Engineer: The binder covers a mostly loop-built surface, with aromatic, polar and charged side chains, on an N-acetylmuramoyl-L-alanine amidase domain-containing protein from Bacillota.

The target is: MALYTLNDVEYLAKVSNANRITLHWSASDYNTAFNDYHLNIMGNGDIISYHDNFDVKLANTSMRNTGNIGITLACCVDASVWKDGSCDFGTYPPTDAQIETMAQVIAAICKAKGWDADYDHVKTHAEWAAIDGYSIYDNDPDMRWDLLQVPQEKGNGGDILRGKANWYLQN

The starting 65-residue minibinder is: MRRRFMTIEELEEIKESLPEEHRERFEELLREYERYVRRYEAGQSSAAQRLYMALDKILMFLEEL

Structure prediction before any mutation:
């Protein structure tokens, strides 16, 4: 398990064959890292990984695991999402440090790959669930709703994170 | 075209059909899945994310046998 800098992330992206990024929250506390993701962003913004390359196939995005870089926020152990799209983030909401670090990580990967942080390259798990026809609401056993929202801003979590990442990519 | 949610009973039946050399690893994966199923059934809706990932790990393991 290693602590990575943004420069490390850029390098790992550069040498990889990955073609997209999927964004998650882990449904954990702030201090639990999982080997199911390429990168874990802890509650304080630290970037932690069990992996030294982005080409390893990991089971974090069903049907989308090949060519994917899975990035997660360690948070949201007790979050709930309802049919109207509203979210109670619980006692471990995504922190400001996590949101800003995730945006910077996306930007570092996009810089290395020559991508814009756009919808084609960067999606949340909830956005994939909508495409794949999984329910993203409570009470469905196929629910995949992570990062449908973030507590920091009104709007779609994926749009917010892509927008922040594009700002970092340009500045 | 989505896979339906697999029950613990269905997965236990699959375990019993595996060669002995794979059963220990399958049991580890199944215990992880059961943990999140129990949390989800107890009302922790966020556990759904963990249980889908745990199921995906089981299915990838079976695919690679």
């Amino acid at each position: 398990m290693a602590l990575y800098t943004l420069n490390d992330v850029e390098y790992l992206a550069k040498v990889s064959n990955a073609n997209r990024i999927t964004l998650h929250w882990s449904a954990s506390d702030y201090n639990t890292a999982f080997n199911d993701y390429h990168l874990n962003i802890m509650g304080n913004g630290d970037i932690i990984s069990y992996h030294d390359n982005f080409d390893v196939k990991l089971a974090n995005t069903s049907m989308r695991n090949t060519g994917n870089i899975g990035i997660t926020l360690a948070c949201c152990v007790d979050a709930s999402v309802w049919k109207d799209g509203s979210c109670d983030f619980g006692t471990y909401p995504p922190t400001d440090a996590q949101i800003e670090t995730m945006a910077q990580v996306i930007a570092a990967i996009c810089k290395a790959k020559g991508w814009d942080a756009d919808y084609d390259h960067v999606k949340t798990h909830a956005e994939w669930a909508a495409i794949d026809g999984y329910s993203i609401y409570d009470n469905d056993p196929d629910m995949r709703w992570d990062l449908l929202q973030v507590p920091q801003e009104k709007g779609n979590g994926g749009d917010i994170l892509r927008g922040k990442a594009n700002w970092y990519l340009q500045n | 075209m989505r896979r339906r949610f697999m029950t613990i009973e269905e997965l236990e039946e699959i375990k019993e059909s595996l060669p002995e050399e794979h059963r220990e690893r399958f049991e580890e994966l199944l215990r992880e899945y059961e943990r999140y199923v129990r949390r989800y059934e107890a009302g922790q809706s966020s556990a759904a994310q963990r249980l889908y990932m745990a199921l995906d790990k089981i299915l990838m393991f079976l695919e690679e046998l």

Analyst: It meets that surface mainly through its third helix. All structures and binding outcomes here are computed rather than measured.

Engineer: Is Tyr52Asp, in that helix, likely to harm binding?

Analyst: No, it is predicted to help, and it carries forward. Tyrosine rests against target Pro141, Asp142 and Arg144. Aspartate forms a salt bridge with Arg144, which plausibly outweighs repulsion from Asp142. Binder Met1 also gains a backbone hydrogen bond with target Asp132.

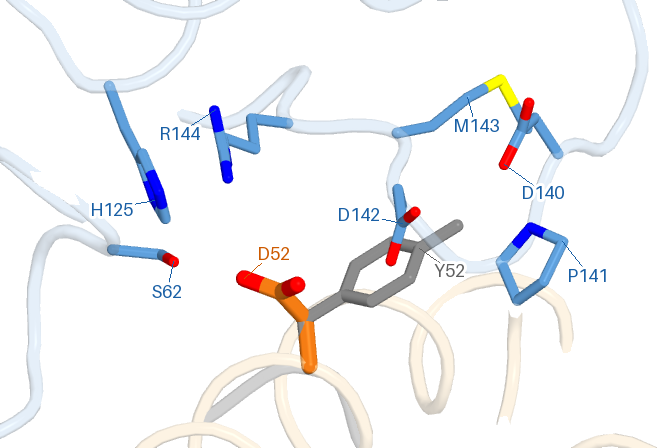
Tyr52Asp, with the old side chain gray, the new one orange and target residues, including Asp142 and Arg144, blue. Each close-up shows one of several predicted models, with close polar atoms joined by dashes; a bond that most other predictions lack is treated as absent in the text.

Engineer: Does Tyr40Thr with Arg50Ser make a weaker binder?

Analyst: Yes, far weaker in the prediction, with no reliable placement on the target. Beforehand, Tyr40 in the second helix hydrogen-bonds to target Asn139's backbone. Arg50 pairs with target Asp36, bonds to Ser26 and Tyr37, and lies against Ala27 and Phe34. Losing that network looks costly, but neither edit is isolated.

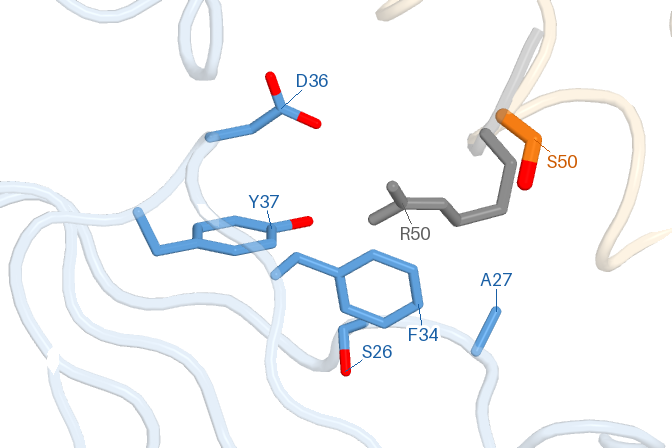
Arg50Ser beside target Phe34, Asp36 and Tyr37.

Engineer: Summarise the binding consequence of Arg3Leu.

Analyst: Predicted binding is essentially unaltered, so arginine stays. The binder's opening loop sheds a like-charge encounter with target Arg144, but also backbone hydrogen bonds to Asp142 and Asp132. These may offset each other, and leucine finds no lasting partner.

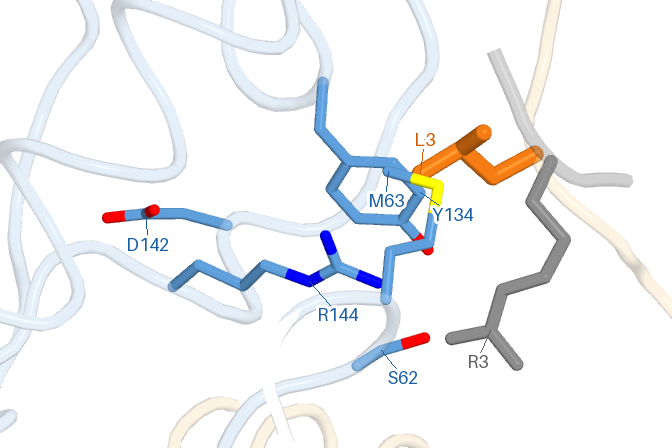
Arg3Leu with target Asp142 and Arg144.

Engineer: Would swapping the running best for the Tyr36Met and Lys57Tyr variant improve our hit?

Analyst: No, a large predicted setback. Position 36, in the second helix, loses a glancing touch on target Phe34. Tyrosine at 57 hydrogen-bonds to target Asp36 and Ala59 but cannot replace lysine's salt bridge to Asp36. Binder Gln49 also loses a bond to target Trp25. The missing charge may matter, though either edit could be responsible.

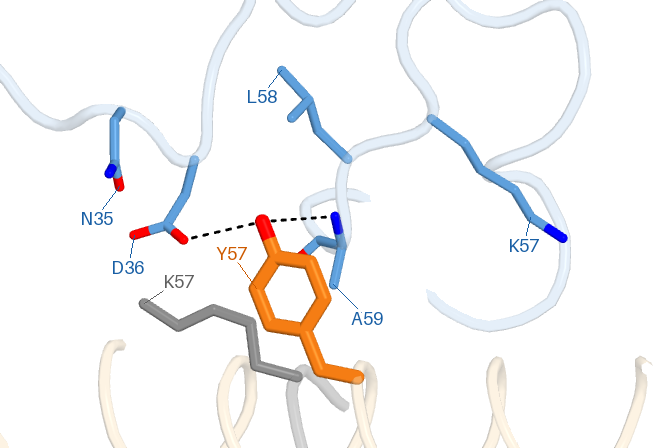
Lys57Tyr beside target Asp36, Leu58 and Ala59.

Engineer: Is Ala47Met with Gln49Glu likely to be harmful?

Analyst: No, the pair is predicted to be beneficial, and both third-helix edits are kept. Methionine brushes target Ala27 and Val77, where alanine has no lasting contact. Position 49 trades hydrogen bonds with target Trp25 for bonds to His24 and His125. A carboxylate may suit those histidines despite nearby Asp146, but neither edit can take sole credit.

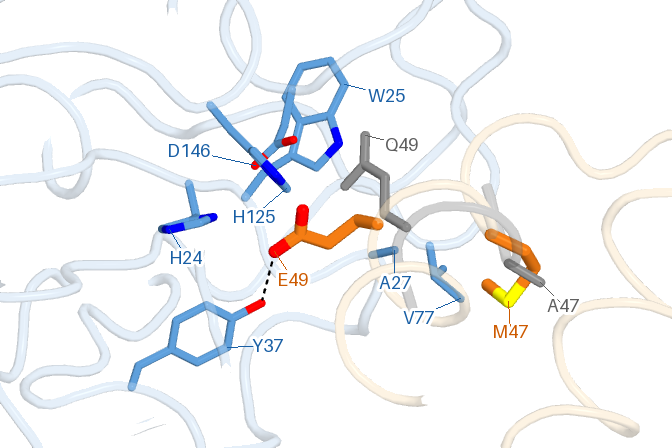
Gln49Glu and Ala47Met with target His24, Ala27, Val77 and His125.

Engineer: Does Ser46Ala weaken the binder?

Analyst: Not weaker, just about equivalent as modelled, so serine stays. Early in the third helix, alanine exchanges a hydrogen bond to target Val77's backbone for light contacts around that loop. Binder Gln44 loses its bond there too, suggesting these bonds are dispensable.

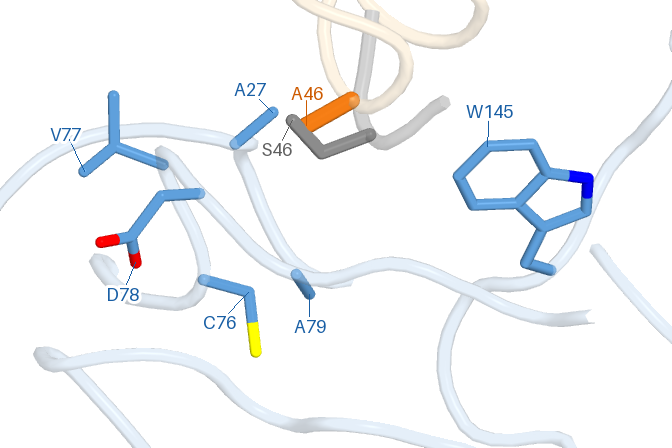
Ser46Ala beside target Cys76, Val77 and Ala79.

Engineer: What is the binding consequence of Ser46Tyr?

Analyst: Greatly reduced predicted binding. The same two hydrogen bonds go, the ring lies against target Val77 and Asp78, and binder Lys57 loses its packing against target Asp36. Since alanine tolerates losing those bonds, bulk is the likelier problem.

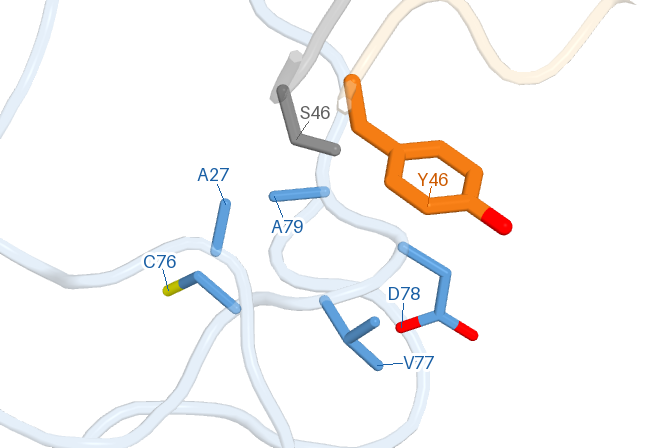
Ser46Tyr beside target Val77 and Asp78.

Engineer: Would Ser46His with Asp52Thr improve on the running best?

Analyst: No, a severe computed setback, leaving no trustworthy bound arrangement. The edits remove the serine that bonds to target Val77 and the aspartate now resting against target Trp145. Histidine fits the idea that position 46 dislikes bulk, but threonine may contribute.

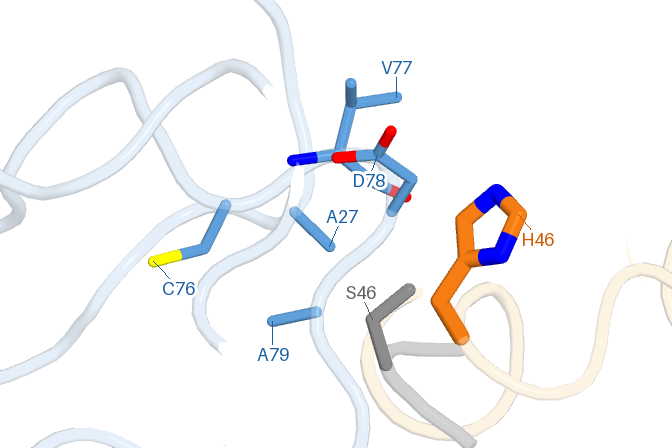
Ser46His with target Val77, Asp78 and Ala79.

Engineer: Is Ala48Tyr likely to hurt binding?

Analyst: Yes, it is predicted to be very harmful. This third-helix alanine just grazes target Ile136 and Trp145, and with tyrosine no convincing complex emerges. There may be too little room for a ring.

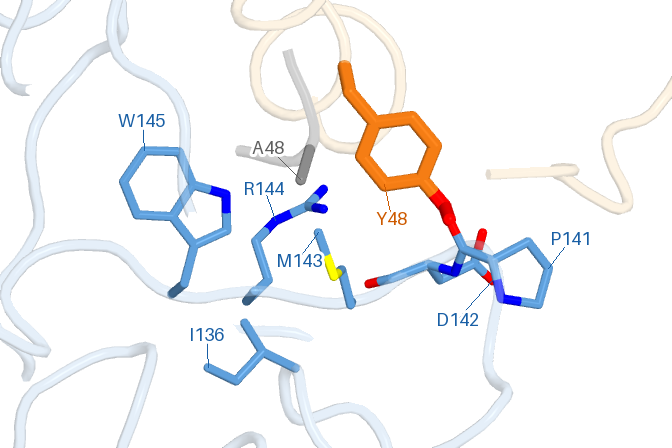
Ala48Tyr with target Ile136 and Trp145.

Engineer: Does Tyr40Val make this a weaker binder?

Analyst: Yes, weaker in the prediction. Tyrosine now lies against target Ile136 and Tyr137, while valine keeps no steady contact, probably because it is too short to reach this hydrophobic patch. Binder Met47 gains packing against target Ala27, evidently without compensating.

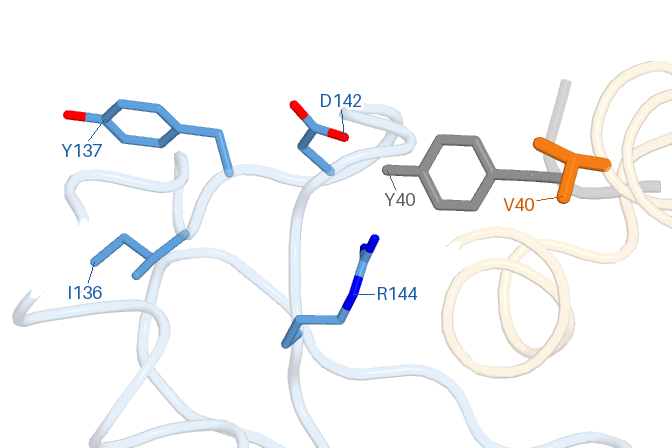
Tyr40Val beside target Ile136 and Tyr137.

Engineer: Summarise what Met60Arg does to binding.

Analyst: Sharply reduced binding is expected. Late in the third helix, methionine covers target Lys57, Leu58 and Ala59. Arginine bonds to Leu58's backbone but brings positive charge beside the target's lysine, a plausible cause. The binder's own Lys57 also loses contact with target Ala59.

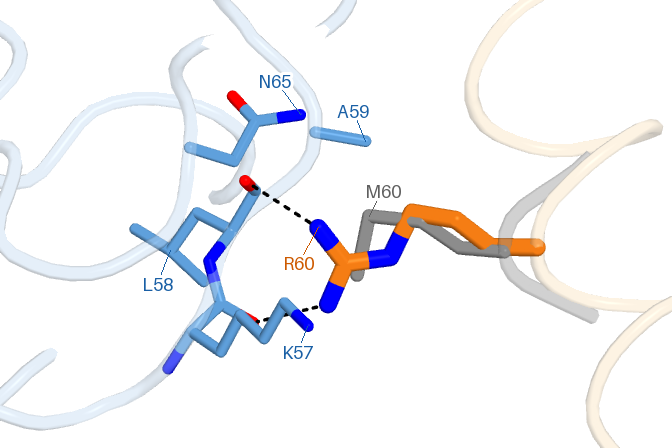
Met60Arg beside target Lys57, Leu58 and Ala59.

Engineer: Would switching to Asp56Ser improve our hit?

Analyst: No, a predicted setback. This third-helix aspartate hydrogen-bonds to target Asn65 and the backbone of Ser62. Serine retains only contact with Ala59, and seems too short to span those partners.

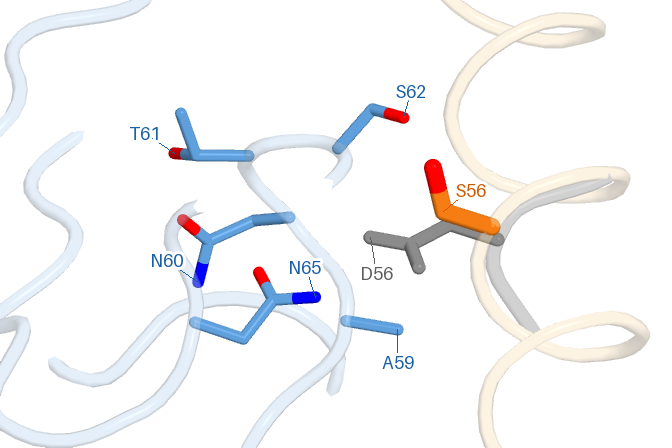
Asp56Ser with target Ala59, Ser62 and Asn65.

Engineer: Is Met53Val likely to be harmful?

Analyst: No, it is predicted to be beneficial and joins the running best. Midway along the third helix, methionine touches target Asp36, Tyr37 and Asn60, whereas valine touches only Asp36. The contacts alone do not explain the gain.

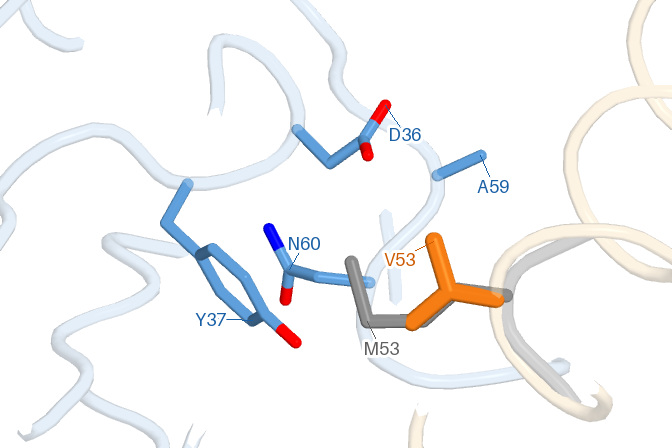
Met53Val beside target Asp36, Tyr37 and Asn60.

Engineer: Do Ser45Ala and Leu62Val together weaken binding?

Analyst: Yes, the modelled binder is weaker. Position 45 moves from skimming target Ala79, Ser80 and Val81 to resting against Trp145, while position 62 has no lasting target contact either way. Binder Glu49 and Asp52 lose hydrogen bonds to target Tyr37 and His125, respectively. That may outweigh a new salt bridge from binder Glu64 to target Lys57, but the edits cannot be separated.

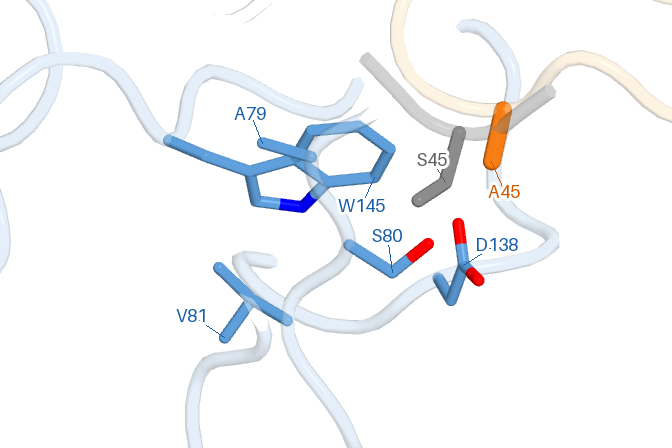
Ser45Ala with target Ser80, Val81 and Trp145.

Engineer: What is the consequence of Asp56Asn?

Analyst: Predicted binding is about unaltered, so aspartate stays. Asparagine keeps the hydrogen bond to target Asn65 and bonds to Ala59's backbone instead of Ser62's. Taken with the serine variant, this suggests reach and hydrogen bonding matter more than charge.

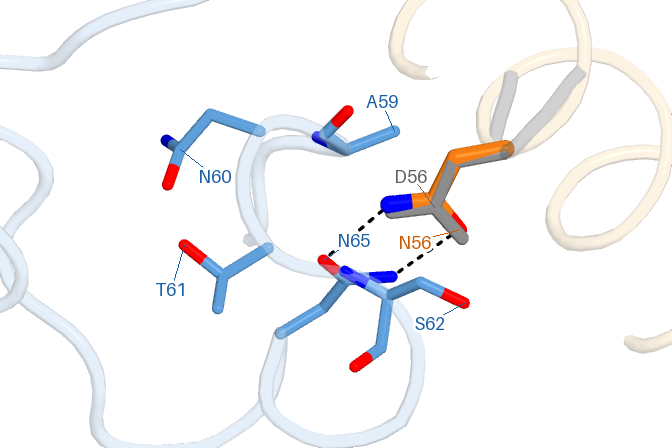
Asp56Asn with target Ala59, Ser62 and Asn65.

Engineer: Would the Glu49Tyr variant be an improvement?

Analyst: No, a major predicted setback. Tyrosine hydrogen-bonds to target His24, Tyr37 and His125, just as glutamate does, and adds packing, but binder Asp52 loses its bond to His125. The site may prefer a compact carboxylate to a large neutral ring, even with the same partners.

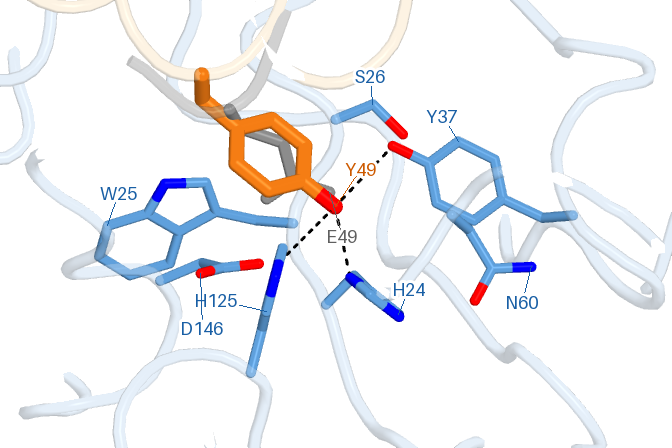
Glu49Tyr among target His24, Tyr37 and His125.

Engineer: Is Arg3Leu likely to be harmful on the current running best?

Analyst: No, it is predicted to be neutral and is not kept. Arginine here bonds to target Ser62 and touches Met63, but sits near positive Arg144. Leucine instead leans on target Tyr134, apparently an even trade.

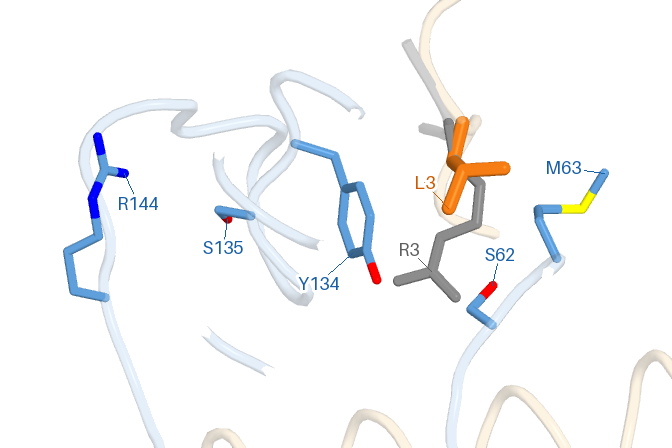
Arg3Leu with target Ser62, Tyr134 and Arg144.

Engineer: Does Arg2Pro with Val37Lys make a weaker binder?

Analyst: Not weaker, roughly equivalent as computed, and neither edit is kept. Proline gives up the opening loop's hydrogen bond to target Gly133, and lysine loses a faint second-helix contact with target Tyr137. New contacts from binder Tyr40 and Met60 to target Pro141 and Asn65 may compensate.

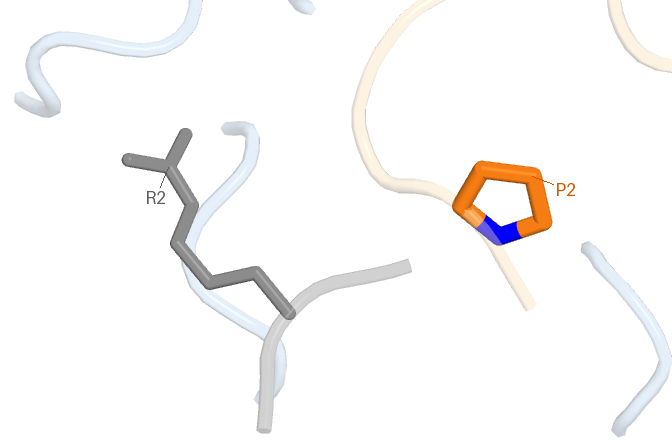
Arg2Pro, with the old binder laid onto the new pose and no target residue near enough to draw.

Engineer: Which design is best overall?

Analyst: The one carrying Ala47Met, Gln49Glu, Tyr52Asp and Met53Val. It is predicted to be far better than the start, with a confidently modelled interface.

Its sequence is: MRRRFMTIEELEEIKESLPEEHRERFEELLREYERYVRRYEAGQSSMAERLDVALDKILMFLEEL

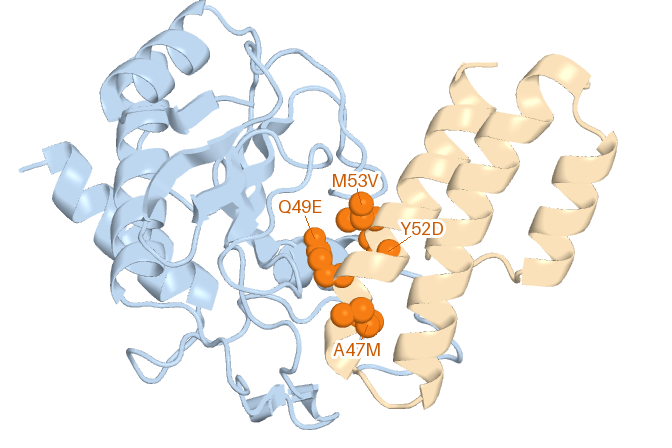
The whole final complex, with the target pale blue, the binder pale orange and side chains that differ from the start as orange spheres.

Engineer: What does this target want from a binder?

Analyst: The predictions favor a third helix with well-placed charges. Binder Glu49 meets target His24, Tyr37 and His125, binder Asp52 meets target His125 and Arg144, and binder Arg50 and Lys57 both pair with target Asp36, although those two are only edited alongside other positions.

Around that core, they favor small side chains at binder positions 46 and 48, valine over methionine at 53, and aspartate or asparagine at 56. Tyrosine at 40 reaches target Tyr137, and uncharged methionine at 60 suits the loop around target Leu58. Binder positions 2 and 3 appear tolerant.

They argue against large rings at 46, 48 and 49, shorter side chains at 40 and 56, and positive charge at 60. Extra contacts alone do not ensure better predicted binding, so size and charge should match each site.